The target was a YopX protein domain-containing protein from Mesorhizobium. Its binding site lay mostly on beta strands, where aromatic side chains sat among charged ones.

Target sequence: MGERIIARHKARGDDGTIYDITEIQEFEEHRTVNGEWVRWDGFKRLELDGGGYLNWKGDDAFEIVSTGEIIRKIS

The starting binder, an antibody Fv: VH: EVQLVESGGGLVQPKGSLKLSCAASGFTFSSYVMNWVRQAPGKGLEWVARILTKSNNYVTYYADSVKDRFTISRDDSQSMLYLQMNNLKTEDTAMYYCVRDNGDYWGQGTSVTVSS VL: DIQMTQSPASLSASVGETVTITCRASGNIGRYLAWFQQKQGKSPQLLVYNAVLLADGVPSRFSGSGSGTQYSLKINSLQPEDFGSYYCQHYYRFSLTFGGGTKLEIK

Backbone model:
Amino acid sequence: MGERIIARHKARGDDGTIYDITEIQEFEEHRTVNGEWVRWDGFKRLELDGGGYLNWKGDDAFEIVSTGEIIRKIS
Amino acid sequence: EVQLVESGGGLVQPKGSLKLSCAASGFTFSSYVMNWVRQAPGKGLEWVARILTKSNNYVTYYADSVKDRFTISRDDSQSMLYLQMNNLKTEDTAMYYCVRDNGDYWGQGTSVTVSS
Amino acid sequence: DIQMTQSPASLSASVGETVTITCRASGNIGRYLAWFQQKQGKSPQLLVYNAVLLADGVPSRFSGSGSGTQYSLKINSLQPEDFGSYYCQHYYRFSLTFGGGTKLEIK
């Protein structure tokens, strides 16, 4: 299993805190019994820089999983 | 809206054959790994087969219980997934689900009954 | 391959109770674990992926936890619509492997 960064986002909390967010694509990669390399994508996820997980809340917001705080996408 | 609609199930005798279909819509079908998962009446979920995308030469994987009897295939131009089932056994009786990727979307299922 | 052992196989609980379902992998699956809900007569639906992340539209009373070989699904304040079957599944490597399932019934 592997991971790659596919985007970065910024968001603002209600108190004005700016959060940096990394969007990650999970992928599987291995060599088949026929000797071919295969690679395909799995789930995507969002992480706060510095740790923690996020869910998407529509197109313009995120929810911090640990606290339930909604933060608004600014870039 | 992502939709997966299975068809082709029915009643078949042991050692018979049956081909299942899954019509996909609402997403770029050719970009996704696809699976069949089955559920025997009153039992749990069992993964059956997986097929990769064209960029991975449509490589396939099978559960040991169906290997050499079942063939998964896809037609990306028509957004169709297939399962050819040969030499059917009574233990193949199940609801068969079309499943995208690691299970983010499931069809409604098509019922297969293998009975003498 | 990595096997999934899910417990309990069945569970009775009342509306408003909190329940926990567990899943053990025979090897390290690196949090590549999902939970599915199947209501009677319906197809399964994704609840949790990456062990801890809620799928879109899933209520916050559901939470996943765990790492390595041991994982749990917790349902706080059970609602009538939560009764049904629950399955863990690893998506580590090329196959999908499901746990045996947990049937959650109203007491």

Residues are numbered sequentially along each chain, without an antibody numbering scheme. All structures and effects on binding described here were computed predictions, and none was measured in a laboratory.

In the starting model, the heavy chain gathered around target Val38 and Trp40, while both chains enclosed target Phe43. The light chain also reached target Met1, Glu26, Arg45 and Tyr53. A script chose each replacement and applied it to the incumbent, the best design so far.

## Mutant 1: heavy Leu52→Ile

Next to the incumbent, the heavy Leu52→Ile mutant was predicted to bind equally well. Leucine, in CDR-H2, lay against target Val38 and Trp40. Isoleucine, which branches closer to the backbone, kept only Trp40, apparently at little cost. The incumbent stayed.

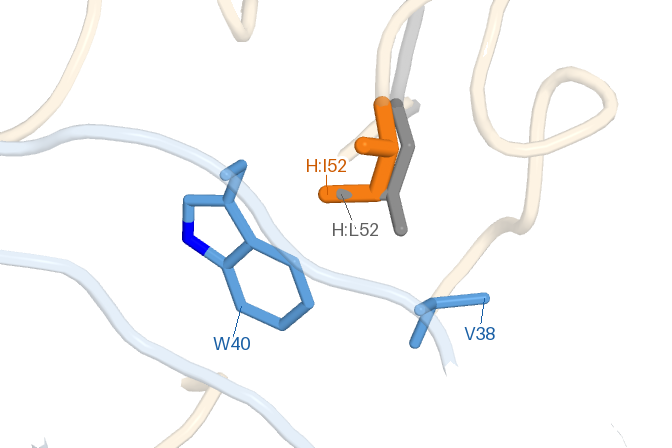
Heavy Leu52→Ile, with the old side chain in gray, the new one in orange, and target Val38 and Trp40 in blue. The close-ups each come from a single predicted structure, whose polar contacts are dashed; a bond that most other predictions lack is treated as absent in the text.

## Mutant 2: light Tyr32→Arg

Think of light Tyr32→Arg as a neutral replacement for predicted binding. In CDR-L1, arginine preserved tyrosine's packing with target Met1 and Glu26, adding a salt bridge to target Glu28 and hydrogen bonds to the target backbone at Gly2 and Phe27. The cost of pulling polar groups out of water may have cancelled those gains. Tyrosine was retained.

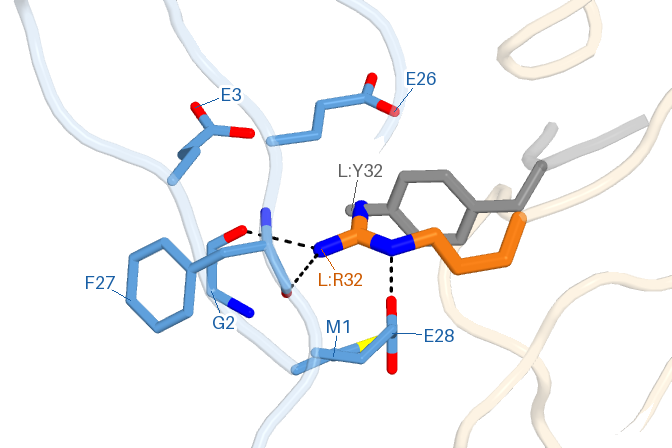
Light Tyr32→Arg beside target Met1, Gly2, Glu26, Phe27 and Glu28.

## Mutant 3: light Tyr49→Met

The light Tyr49→Met mutant was modelled as a far worse binder than the incumbent. This framework tyrosine had rested against target Phe43, and with methionine the complex could not be placed reliably. A flexible chain may have been a poor substitute for a flat ring, and it was discarded.

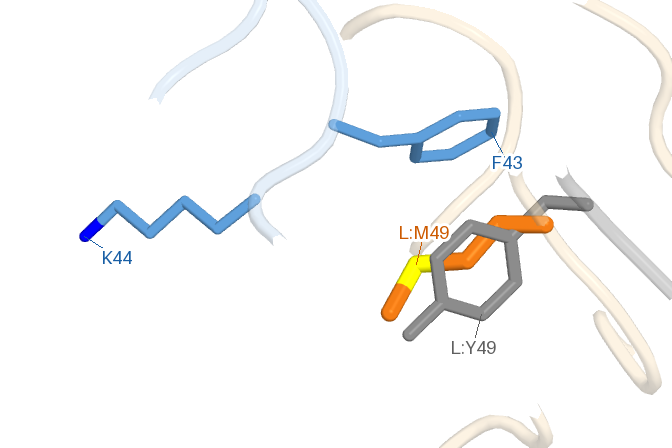
Light Tyr49→Met near target Phe43 and Lys44.

## Mutant 4: heavy Leu52→Pro

Applied to the incumbent, heavy Leu52→Pro strongly disfavored predicted binding. Leucine had touched target Val38 and Trp40, but proline yielded no trustworthy arrangement to inspect. Since isoleucine had been tolerated, proline's constrained backbone or shorter reach may have disrupted the fit of CDR-H2. Leucine stayed.

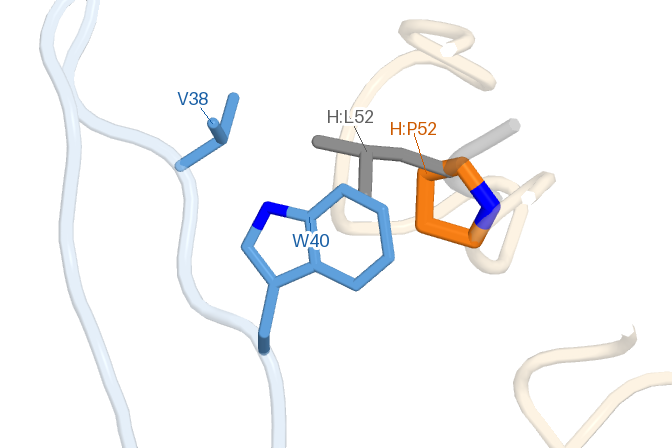
Heavy Leu52→Pro beside target Val38 and Trp40.

## Mutant 5: light Tyr91→Val

The next replacement was light Tyr91→Val, and the computed outcome for binding was a steep decline. The CDR-L3 tyrosine had helped enclose target Phe43, whereas the mutant had no convincing docked position. Valine was perhaps too short to fill that space, and it was not kept.

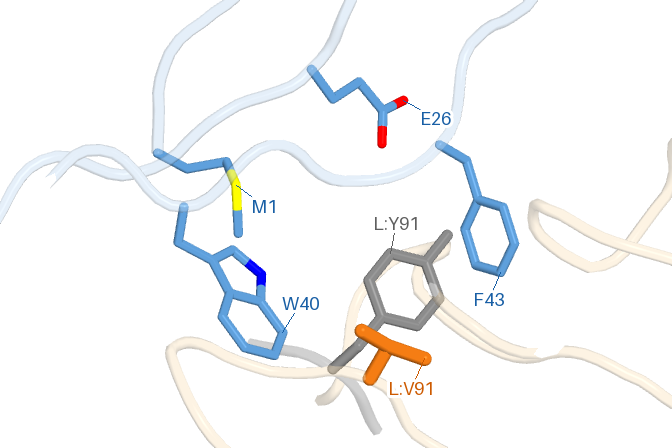
Light Tyr91→Val among target Met1, Glu26, Trp40 and Phe43.

## Mutant 6: light Phe94→Tyr

Compared with the incumbent, the light Phe94→Tyr mutant was expected to bind about as well. Either ring at this CDR-L3 position sat against target His30 and Trp40, suggesting that the shared ring did the work and the extra hydroxyl added little. Phenylalanine remained.

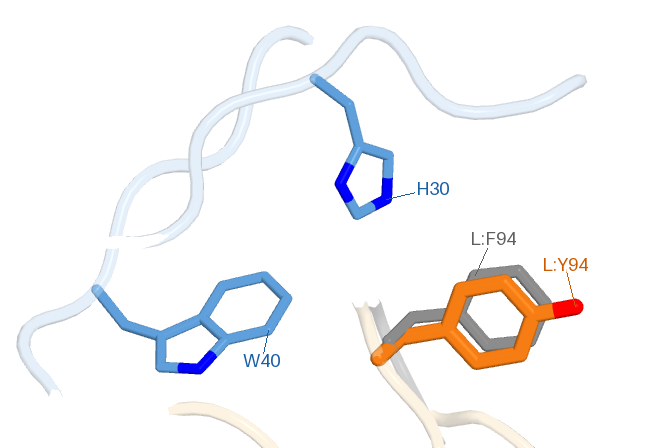
Light Phe94→Tyr with target His30 and Trp40.

## Mutant 7: heavy Asn57→Arg

Heavy Asn57→Arg amounted to a neutral replacement for modelled binding. Asparagine, in CDR-H2, had only grazed target Glu36. Arginine lay along that glutamate, formed a salt bridge with it and hydrogen-bonded to the backbone of target Trp37. Light Tyr49 also gained a hydrogen bond to the backbone of target Lys44. The added contacts did not explain the flat result, and the incumbent stood.

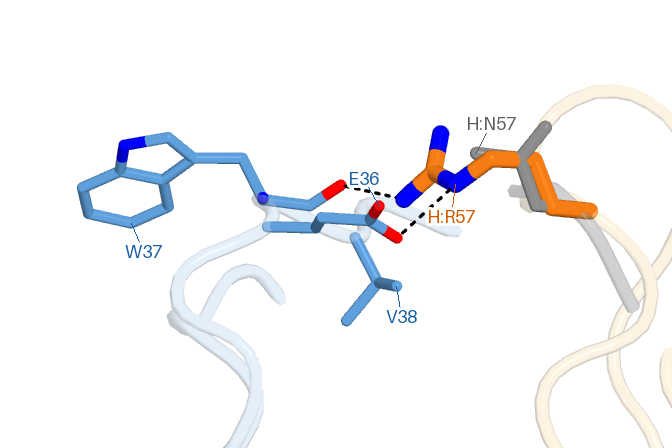
Heavy Asn57→Arg alongside target Glu36, Trp37 and Val38.

## Mutant 8: light Asn50→Tyr

The light Asn50→Tyr mutant was predicted to be a far better binder than the incumbent. This CDR-L2 position traded a hydrogen bond with target Glu26 for packing against target Arg45 and Tyr53. An aromatic face can lie against both arginine's flat, charged tip and another ring, which probably suited this patch. The mutant became the incumbent.

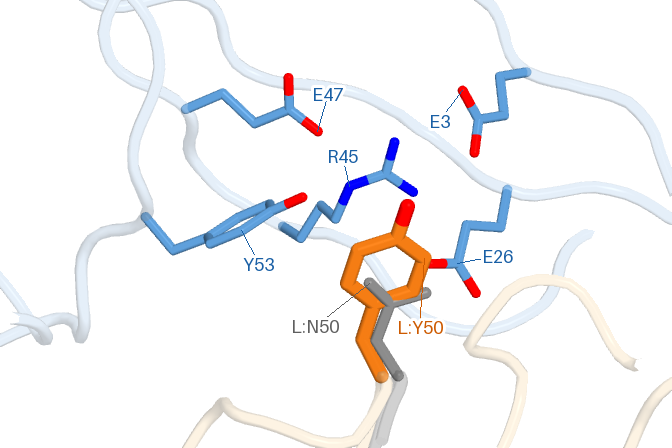
Light Asn50→Tyr among target Glu26, Arg45 and Tyr53.

## Mutant 9: light Tyr50→Asp

Applied to the new incumbent, light Tyr50→Asp heavily disfavored computed binding. The packing with target Arg45 and Tyr53 disappeared, aspartate's negative charge sat near target Glu26, and the binder shifted on the target. Repulsion likely compounded the loss of the ring. Tyrosine stayed.

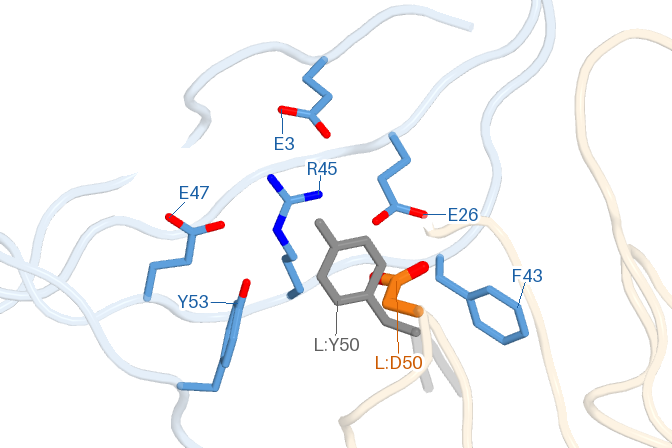
Light Tyr50→Asp near target Glu26, Phe43, Arg45 and Tyr53.

## Mutant 10: light Tyr50→Ile

With light Tyr50→Ile, the predicted outcome was a large decline in binding. Isoleucine still met target Arg45 but lost target Tyr53. Hydrophobicity alone seemed insufficient without the reach and flat face of a ring, and the replacement was dropped.

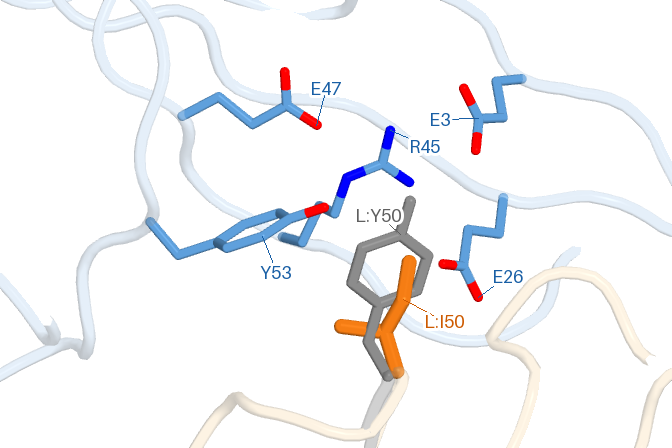
Light Tyr50→Ile beside target Glu26, Arg45 and Tyr53.

## Mutant 11: light Tyr91→Trp

Next to the incumbent, the light Tyr91→Trp mutant was predicted to bind far worse. The larger ring left target Phe43 and instead touched target Met1, Glu28 and Gly42, while light Tyr92 lost its contact with that methionine. Taken with the valine result, this suggested a space fitted to tyrosine's size and shape. The incumbent held.

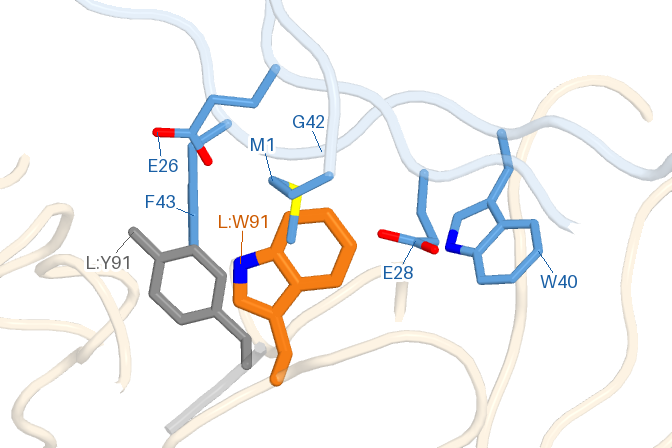
Light Tyr91→Trp among target Met1, Glu28, Gly42 and Phe43.

## Mutant 12: light Tyr49→Val

Think of light Tyr49→Val as a downgrade to expected binding. Like tyrosine, valine touched target Phe43, but a small branched side chain presumably covered that ring less effectively. It was not carried forward.

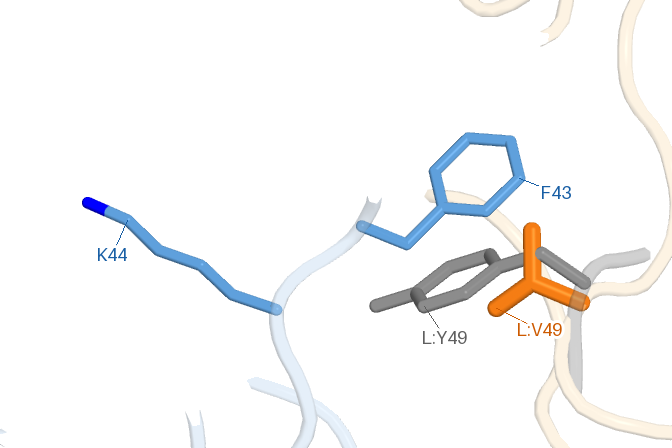
Light Tyr49→Val with target Phe43 and Lys44.

## Mutant 13: light Tyr50→Trp

The light Tyr50→Trp mutant was modelled as about as good a binder as the incumbent. Tryptophan preserved the packing with target Arg45 and Tyr53, although heavy Tyr61 lost a contact with target Trp40. This supported the idea that the position needed a broad aromatic face. Tyrosine kept its place.

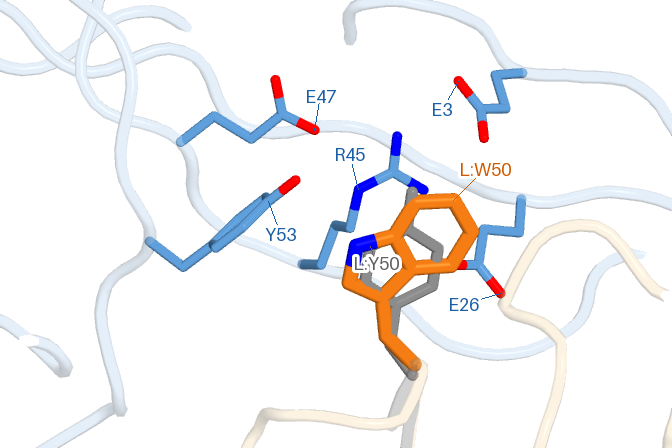
Light Tyr50→Trp near target Glu26, Arg45 and Tyr53.

## Mutant 14: light Tyr49→Arg

Introduced into the incumbent, light Tyr49→Arg disfavored predicted binding. Arginine maintained contact with target Phe43 and added a hydrogen bond to the backbone of target Lys44, while heavy Asp104 also came against that phenylalanine. These gains apparently could not make up for the ring, which methionine and valine had also lacked. Tyrosine was retained.

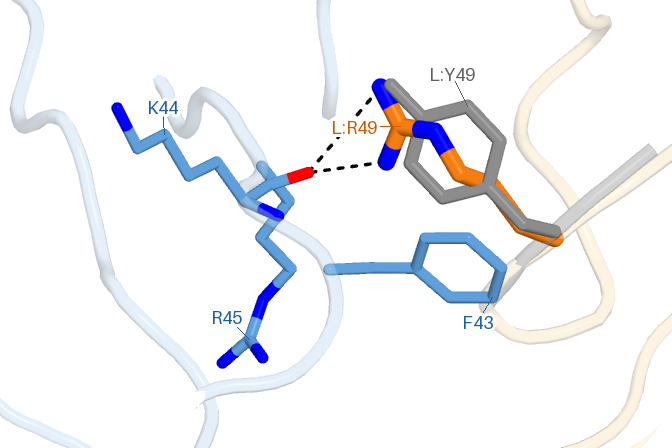
Light Tyr49→Arg alongside target Phe43, Lys44 and Arg45.

## Mutant 15: light Tyr92→Ile

The binder next received light Tyr92→Ile, and the computed outcome for binding was an improvement. Tyrosine, in CDR-L3, had leaned on target Met1, whereas isoleucine only brushed target Met1 and Glu28. Heavy Tyr61 also lost its packing with target Trp40, as did light Phe94 with target His30. The contacts did not account for the gain, but the mutant became the incumbent, carrying light Tyr50 with it.

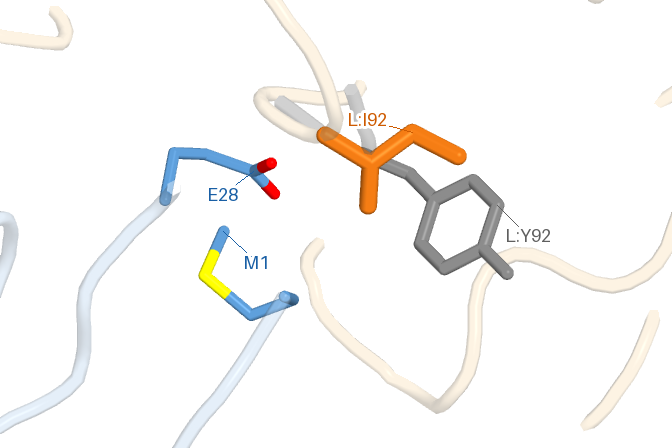
Light Tyr92→Ile beside target Met1 and Glu28.

## Mutant 16: light Tyr91→Pro

Against this incumbent, the light Tyr91→Pro mutant was expected to bind worse. Tyrosine by now touched both target Met1 and Phe43, and proline kept only the methionine. Light Phe94 regained target His30 but lost target Trp40. As with tryptophan, giving up target Phe43 was a plausible cause, and the replacement was set aside.

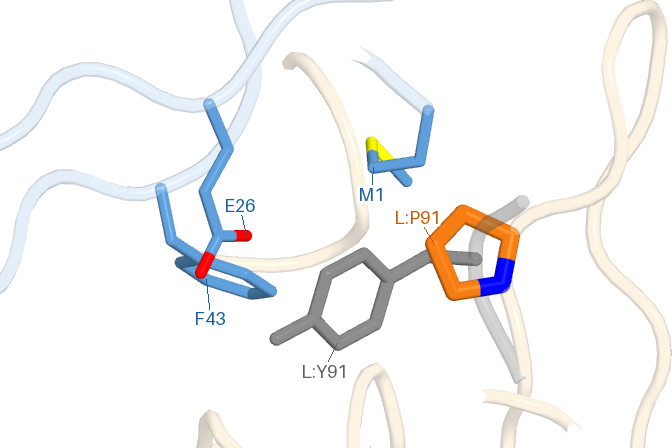
Light Tyr91→Pro among target Met1, Glu26 and Phe43.

## Mutant 17: light Asp56→Leu

Light Asp56→Leu was an upgrade to predicted binding. Aspartate, in CDR-L2, had made no consistent contact with the target. Leucine settled against target Trp56 and Lys57, and light Phe94 recovered its contact with target His30. Tryptophan's ring and lysine's hydrocarbon stem probably offered leucine a nonpolar surface that extended the interface. The replacement was kept.

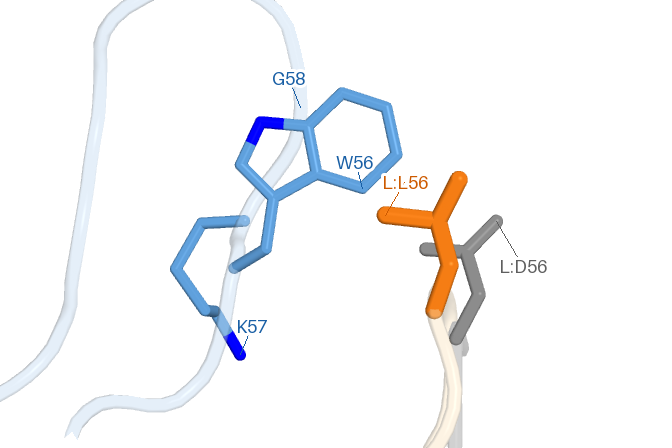
Light Asp56→Leu near target Trp56, Lys57 and Gly58.

## The resulting design

The best design overall combined light Asn50→Tyr, Tyr92→Ile and Asp56→Leu with an unchanged heavy chain. It was predicted to bind far better than the start, and its interface was modelled with confidence.

Final sequence: VH: EVQLVESGGGLVQPKGSLKLSCAASGFTFSSYVMNWVRQAPGKGLEWVARILTKSNNYVTYYADSVKDRFTISRDDSQSMLYLQMNNLKTEDTAMYYCVRDNGDYWGQGTSVTVSS VL: DIQMTQSPASLSASVGETVTITCRASGNIGRYLAWFQQKQGKSPQLLVYYAVLLALGVPSRFSGSGSGTQYSLKINSLQPEDFGSYYCQHYIRFSLTFGGGTKLEIK

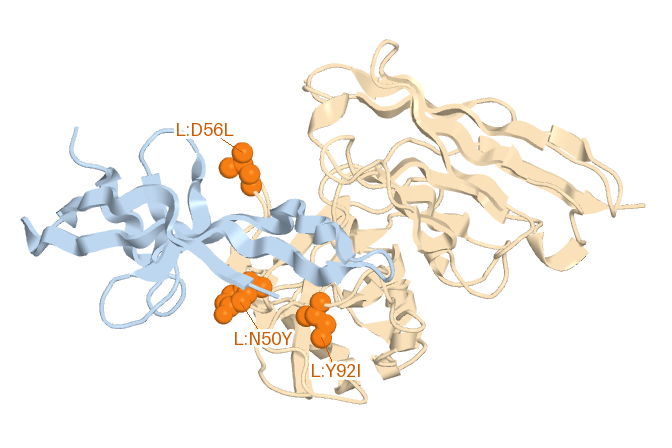
The whole final complex, with the target in pale blue, the binder in pale orange and the side chains that differ from the start as orange spheres.

## What this target wanted from a binder

Above all, the predictions favored well-fitted aromatic rings on the light chain. Light position 50 did best with tyrosine or tryptophan spanning target Arg45 and Tyr53. Around target Phe43, tyrosine at light positions 49 and 91 outperformed every alternative tried. The predictions also favored leucine at light 56, against target Trp56 and Lys57, and, for unclear reasons, isoleucine over tyrosine at light 92.

Near target Trp40, conservative changes were tolerated: leucine or isoleucine at heavy 52, and phenylalanine or tyrosine at light 94.

The predictions argued against proline at heavy 52, nonaromatic side chains at light 49, 50 or 91, oversized tryptophan at light 91, and a negative charge at light 50 near target Glu26. Arginines that added salt bridges at light 32 or heavy 57 brought no expected benefit. On this surface, predicted binding responded more to the fit of rings and nonpolar side chains than to extra polar bonds.